# Nanobody design against Cys-tRNA(Pro)/Cys-tRNA(Cys) deacylase

The target, Cys-tRNA(Pro)/Cys-tRNA(Cys) deacylase from Pseudomonadota: MTPATKALERAGKAYRTIEVDDYQGAARQARLAEQLGVTMDAVFKTLVARLDDVDLAIAVVPIGRDLNLKALAALAGRKKAAMAQADEAQAATGYVLGGISPLGHRRRLPVFADESLRDHAQVFVSAGRRGLELALTPDDLVACSQARLGSLAR

The starting nanobody, numbered sequentially along the chain: QVQLQESGGGLVQAGGSLRLSCAKSGRGYTVFQMGWFRQAPGKEREFVAAIFADDGSTNYADSVKGRFTILRDKGMNTAYLQMNSLEPEDTAVYYCAALMSTVGSKTARLFWGQGTQVTVSS

Co-folded model of the target and the binder:
């Protein structure tokens, strides 16, 4: 049980958790997708960015692609975005790096997700700790996170 | 113990067809998805197709779309991969994979079959 799964339980949403080996090698992303039984395009990472040097935001993009910081800033109605520092990302979310979920954050954070999320019957994100992934429908992820969608991956 | 067993592999000429089967044996597991991966010599194992238990939706690798079809039985005890218009580049060991949990659990893991060889001659 993690803050992310608790948030889904409170919202009455269906989900699955999947145990995976916590691999640290060069092919980490490909091995994660393999252990989930899906293509990498269906697996999403959760990143923390700082908008205009002030506010933190969550960005959700496919694991095999990079976050487009300019696109994130534009979608958020802000001038610029940069990756957040590790300590502030962990403090704001209540998670550790490598296990940040788009759900169940310690503080309320706006969530932005790459629109490819909707291309899949199910999507996979961290459940909130290393070695635990979360599977759910994109509609339920959007509903529970209140994510705004846009073209965020490059 | 739960096991996945592939069958239907073999040698086929380019342009031909094969149908792979994957049978789950054992009790006490709920299957959430079944799928296929393949591994060609000297290459990493790659995703081919998956089918989901709850709504029967499917997902395919771009390299096989329009040529391969994944099917399942109603109880998710068997998955099939119908492979049409086969090309030499489809030559690989094909592995069945199933995302399963013990009955009543929401926590799953992926289980793998032993693999079946598919060889497409030119």
């Amino acid at each position: 049980m993690t803050p992310a799964t608790k948030a889904l339980e409170r919202a009455g949403k269906a989900y699955r958790t999947i145990e995976v080996d916590d691999y640290q090698g060069a092919a980490r992303q490909a091995r994660l997708a393999e252990q989930l039984g899906v293509t990498m395009d269906a697996v999403f990472k959760t990143l923390v960015a700082r908008l205009d040097d002030v506010d933190l935001a969550i960005a959700v993009v496919p694991i095999g692609r990079d976050l487009n910081l300019k696109a994130l800033a534009a979608l958020a109605g802000r001038k610029k975005a940069a990756m957040a520092q590790a300590d502030e990302a962990q403090a704001a979310t209540g998670y550790v790096l490598g296990g940040i979920s788009p759900l169940g954050h310690r503080r309320r954070l706006p969530v932005f997700a790459d629109e490819s999320l909707r291309d899949h019957a199910q999507v996979f994100v961290s459940a909130g700790r290393r070695g635990l992934e979360l599977a759910l429908t994109p509609d339920d992820l959007v509903a529970c996170s209140q994510a705004r969608l846009g073209s965020l991956a490059r | 113990q739960v096991q996945l067993q592939e069958s239907g592999g073999g040698l086929v000429q380019a342009g031909g067809s094969l149908r792979l089967s994957c049978a789950k044996s054992g009790r006490g597991y709920t299957v959430f998805q079944m799928g296929w991966f393949r591994q060609a010599p000297g290459k990493e194992r790659e995703f081919v197709a998956a089918i989901f238990a709850d709504d029967g939706s499917t997902n395919y690798a771009d390299s096989v779309k329009g040529r391969f079809t994944i099917l399942r039985d109603k109880g998710m005890n068997t998955a099939y991969l119908q492979m049409n218009s086969l090309e030499p580049e489809d030559t690989a060991v094909y592995y069945c994979a199933a995302l399963m949990s013990t009955v009543g659990s929401k926590t799953a893991r992926l289980f793998w079959g032993q693999g079946t060889q598919v060889t497409v001659s030119s």

All structures and effects on binding described here were computed, and none was measured in an experiment.

1. Ala108→Leu, in the nanobody's CDR3, left predicted affinity about level with the starting design, which remained the template for further changes. Alanine had made backbone hydrogen bonds with target Thr17 and Glu19. Leucine added packing on Arg16 and Ile18 but lost the Glu19 bond, so gains and losses may have cancelled.

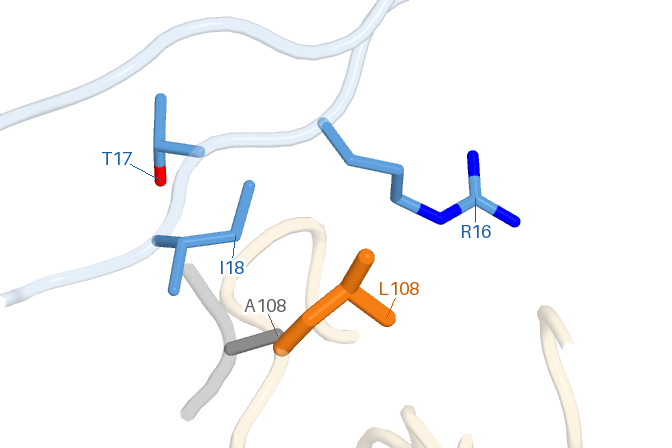
Ala108→Leu beside target Arg16, Thr17 and Ile18, with the old side chain gray, the new one orange and target residues blue. Only one of the repeated predictions is pictured each time, with dashes for its possible hydrogen bonds; the text goes by what most predictions agree on, which may be fewer bonds.

2. With Arg109→Met in CDR3, computed binding went down sharply. The arginine had only grazed target Ile18 and Glu19, yet the methionine variant could not be placed reliably. Such light contact does not explain the result, though a positive charge near Glu19 may have helped.

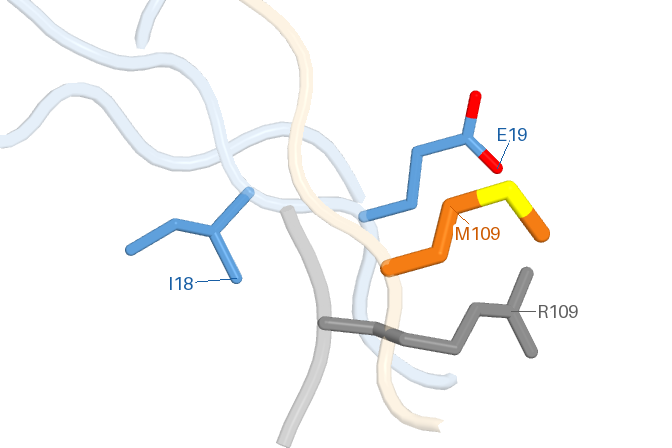
Arg109→Met with target Ile18 and Glu19.

3. Gln33→Gly/Leu110→Arg, in CDR1 and CDR3, scored below the template. Glycine gave up the glutamine's hydrogen bonds to the backbone of target Leu36 and Gly37. Arginine kept the leucine's packing on target Gln35 and bonded to its backbone, but no longer reached Gly37. Either change could have been responsible.

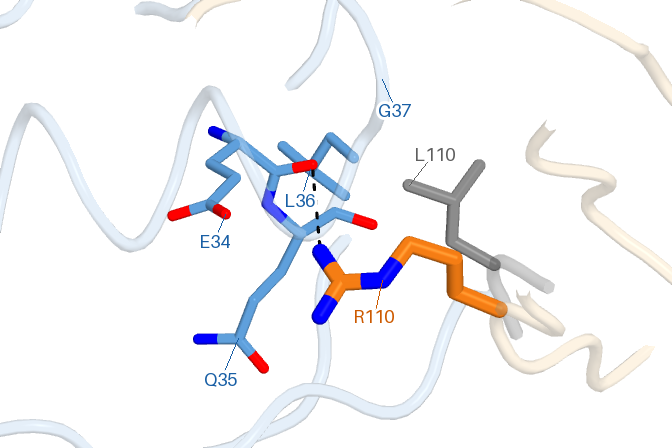
Leu110→Arg with target Glu34, Gln35, Leu36 and Gly37.

4. Thr107→Lys, in CDR3, came out ahead in the prediction and became the template. Threonine had hydrogen-bonded to target Thr17 and packed on Glu19, whereas lysine merely brushed Thr17. Nanobody Ala108 also lost its Glu19 bond, while Leu110 gained packing on target Leu36. The contacts hardly account for the gain, although longer-range attraction to nearby acidic residues is possible.

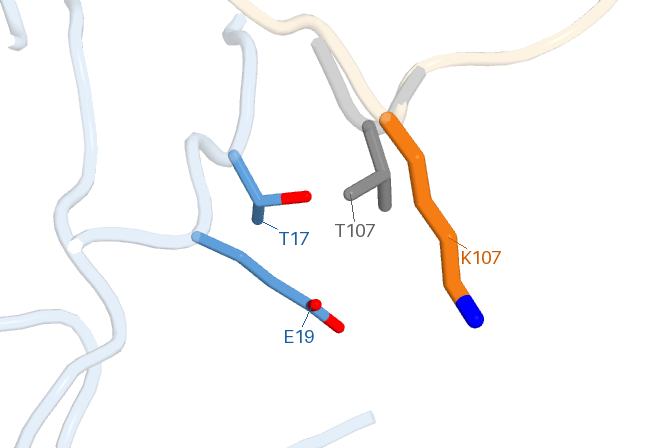
Thr107→Lys with target Thr17 and Glu19.

5. The modelled interface deteriorated badly with Lys107→Leu/Leu110→Val, both in CDR3. Leu107 packed along target Thr17, Ile18 and Glu19, far more contact than lysine had made. The shorter Val110 held on to Gln35 and Leu36 but lost Gly37. The extra packing did not rescue this candidate, and the pairing left the cause open.

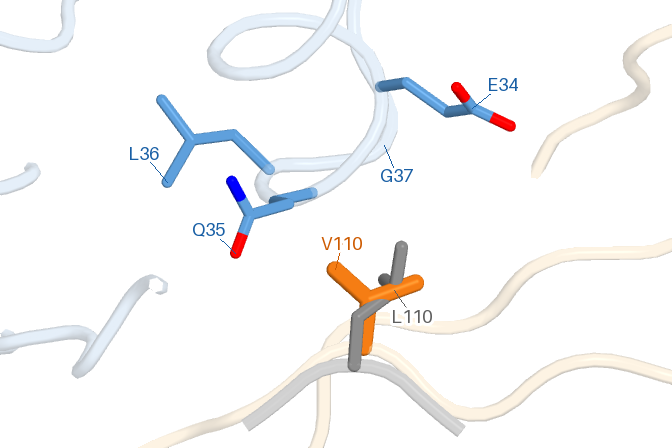
Leu110→Val with target Glu34, Gln35, Leu36 and Gly37.

6. Predicted affinity was higher with Ala50→Tyr in CDR2, and this candidate took over as the template. Alanine had scarcely reached target Gly37, while tyrosine packed on Val38. Nanobody Leu99 also picked up target Phe124. The ring probably filled space that a methyl group had left empty.

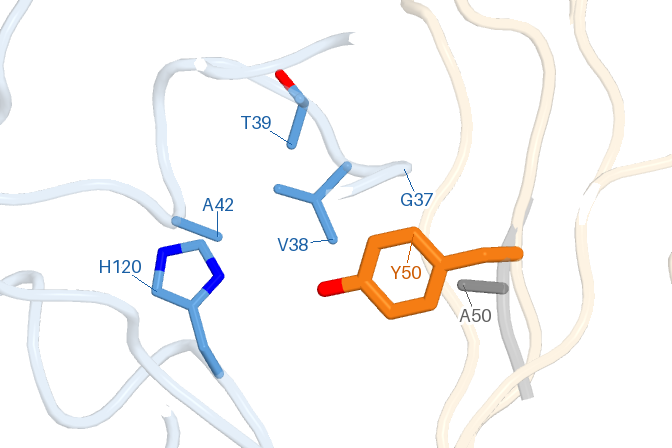
Ala50→Tyr with target Gly37, Val38, Thr39, Ala42 and His120.

7. Leu99→Ile/Lys107→His, both in CDR3, raised computed binding again and was carried forward. Ile99 kept the packing on target Ile18 but let go of Phe124, and His107 restored a hydrogen bond to Thr17. The whole nanobody shifted as well. Its framework traded the salt bridge from Arg45 to target Glu34 for one from Glu44 to target Arg31, and its Tyr50 now hydrogen-bonded to the backbone of target Gln35. The benefit may have come from this reseating, and neither change can be credited alone.

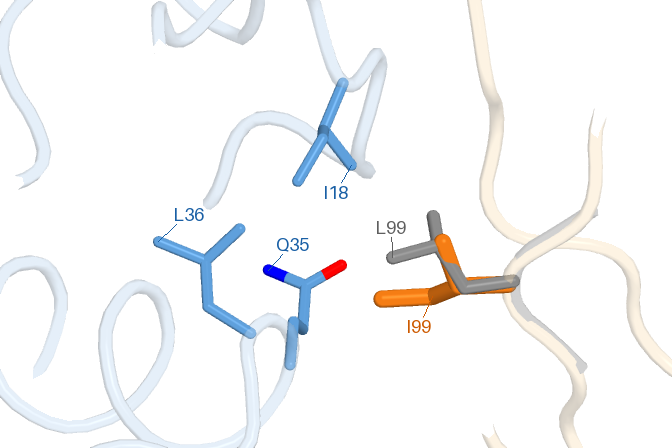
Leu99→Ile with target Ile18, Gln35 and Leu36, the old nanobody laid onto the new pose.

8. Leu110→Lys fell far behind the template in the prediction. In the shifted pose, this leucine packed on target Val20 and Gln35 while its backbone bonded with Glu19, linking a strand of the target to a helix. With lysine, no dependable pose emerged. A flexible, charged side chain was presumably a poor substitute for that compact nonpolar packing.

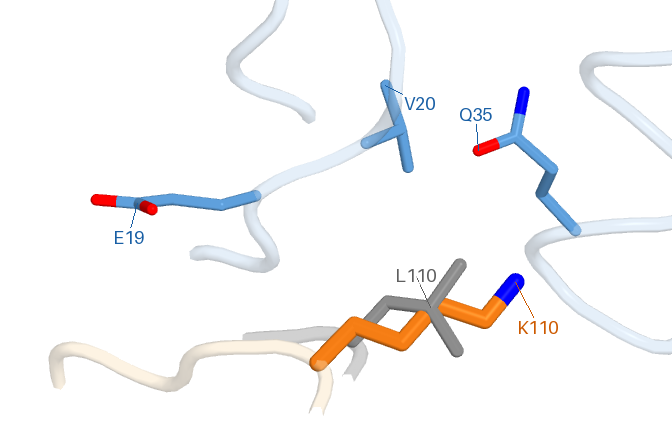
Leu110→Lys with target Glu19, Val20 and Gln35.

9. Leu110→Val, this time alone, also scored far below the template. Valine packed on target Gln35 and Leu36 but lost Val20 and the Glu19 backbone bond. The salt bridge from nanobody Glu44 to target Arg31 disappeared, as did the hydrogen bond from nanobody Trp112 to target Asp21. Hydrophobicity was evidently not enough, and leucine's reach and shape seemed to matter.

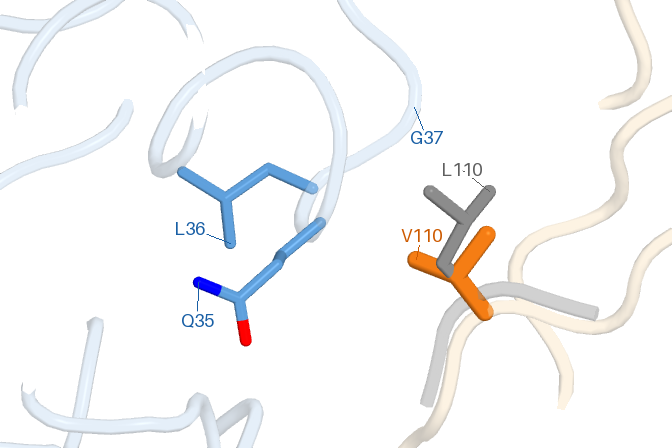
Leu110→Val with target Gln35, Leu36 and Gly37, the old nanobody laid onto the new pose.

10. Phe32→Asn, in CDR1, made little difference to computed binding, and the template was retained. The ring had rested on target Arg16, which asparagine barely met, and nanobody Ala108 lost its Arg16 contact too. Packing against this arginine therefore appeared to contribute little.

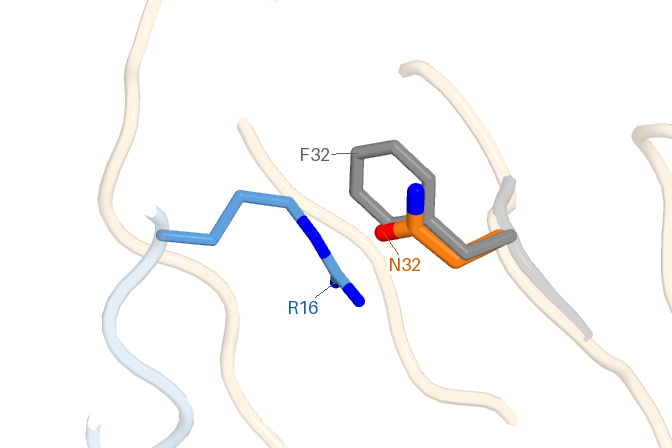
Phe32→Asn with target Arg16.

11. Predicted affinity was much lower with Leu110→Tyr. Where leucine had fitted against target Val20 and Gln35, tyrosine yielded no trustworthy complex. Given the result with the smaller valine, the site seemed to select for fit, and a rigid ring may have been too bulky.

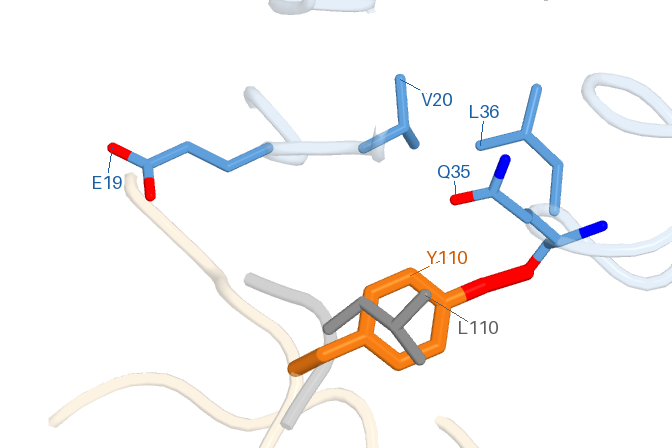
Leu110→Tyr with target Glu19, Val20, Gln35 and Leu36.

12. Ile99→Trp, in CDR3, caused the modelled interface to deteriorate severely. Isoleucine had packed on target Ile18, as leucine had before it, but the tryptophan variant found no convincing pose. The indole was probably too large for a space that accepted either aliphatic residue.

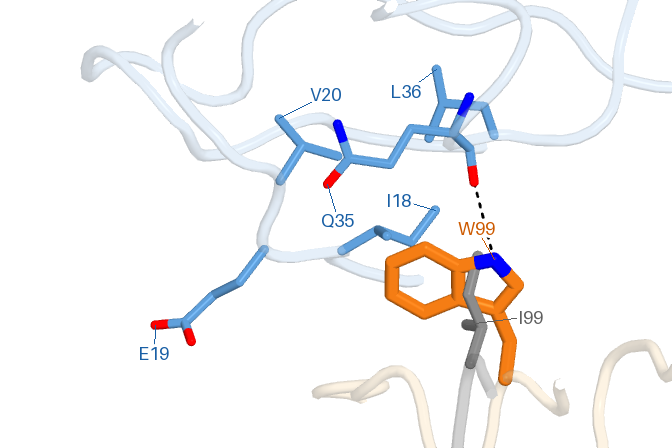
Ile99→Trp with target Ile18, Glu19, Val20, Gln35 and Leu36.

13. Computed binding dropped steeply for Leu110→Gln, and the docking again became uncertain. Glutamine is close to leucine in size, but would bring a polar amide to the spot where leucine met target Val20 and Gln35. This suggested that the position needed nonpolar character as well as the proper dimensions.

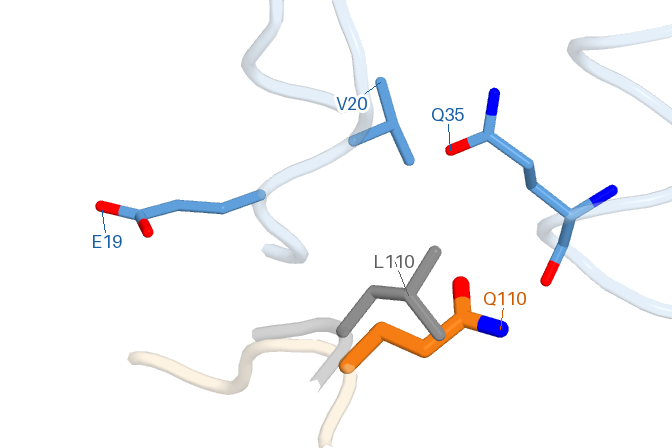
Leu110→Gln with target Glu19, Val20 and Gln35.

14. Phe32→Tyr/Ala108→Ile, in CDR1 and CDR3, came out far behind in the prediction. Tyr32 lost most of the packing on target Arg16. Ile108 kept alanine's Arg16 contact and its backbone bonds with Thr17 and Glu19, and added packing on Ile18. These contacts do not explain so large a fall, particularly as Asn32 and Leu108 had each been tolerated, and neither new residue was tested separately.

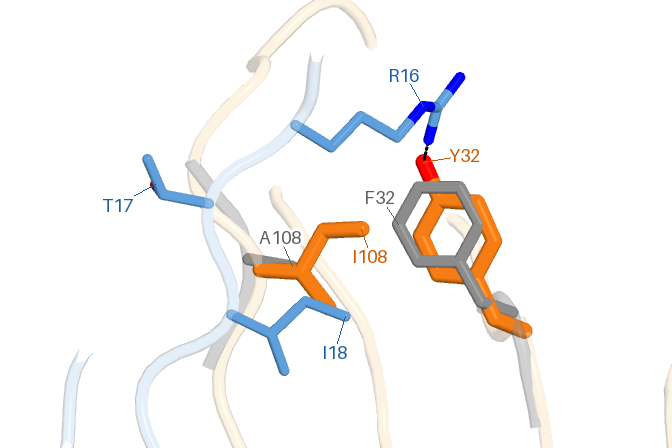
Ala108→Ile and Phe32→Tyr with target Arg16, Thr17 and Ile18.

15. Tyr50→Phe/Leu110→Tyr scored far below the template and gave no reliable pose. Phenylalanine lacked the hydroxyl available for bonding to the backbone of target Gln35, and tyrosine replaced the leucine that packed on Val20 and Gln35. Because Tyr110 alone had already unsettled the complex, this candidate said little about Phe50.

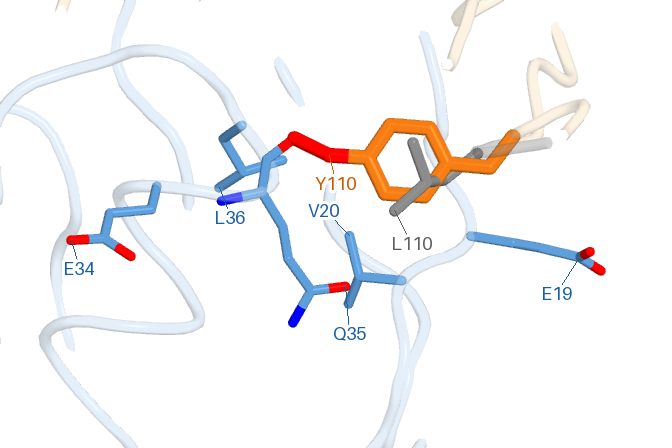
Leu110→Tyr with target Glu19, Val20, Glu34, Gln35 and Leu36.

16. With Tyr50→His in CDR2, predicted affinity was lower than the template's. Histidine still packed on target Gly37 but lost both the packing on Gln35 and the hydrogen bond to its backbone. The smaller ring probably could not reach as far as tyrosine did.

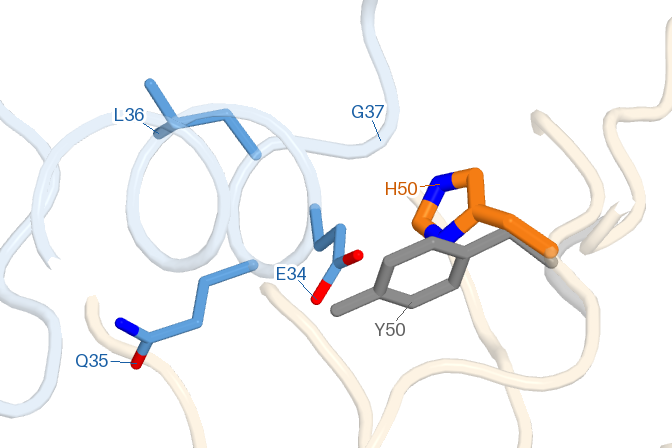
Tyr50→His with target Glu34, Gln35, Leu36 and Gly37.

Candidate 7 was the best overall. It differed from the start by Ala50→Tyr/Leu99→Ile/Thr107→His, had a confidently modelled interface, and came out far ahead of the starting nanobody in the prediction.

Its sequence: QVQLQESGGGLVQAGGSLRLSCAKSGRGYTVFQMGWFRQAPGKEREFVAYIFADDGSTNYADSVKGRFTILRDKGMNTAYLQMNSLEPEDTAVYYCAAIMSTVGSKHARLFWGQGTQVTVSS

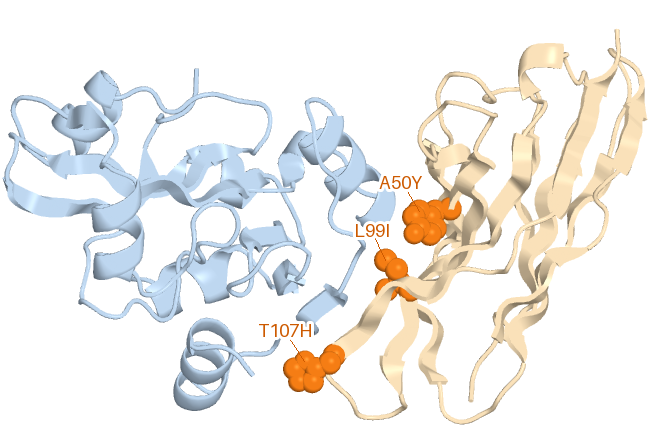
The whole final complex, with the target pale blue, the nanobody pale orange and the side chains that differ from the start as orange spheres.

The predictions favored a nanobody that gripped both the target's Arg16–Glu19 strand and the helix end around Glu34–Gly37. Along the strand, CDR3 made backbone hydrogen bonds through Lys106, Ala108 and Leu110. His107 bonded to target Thr17, and Lys106 formed a salt bridge with nearby target Glu9. Position 110 was the most clearly selective, preferring leucine against target Val20 and Gln35, while position 99 suited a medium aliphatic side chain against target Ile18. At the helix end, position 50 favored tyrosine, long enough to pack and reach the target's Gln35 backbone. Nanobody Gln33, Phe37, Glu44, Phe47, Phe52 and Trp112 supplied further contacts, though none was changed on its own.

The changes to avoid, by these predictions, were shorter, aromatic, polar or charged residues at 110, tryptophan at 99, histidine in place of Tyr50, and methionine in place of Arg109, despite that arginine's slight contact. Position 32 could give up its ring at little computed cost, and extra bulk at 108 brought no predicted gain.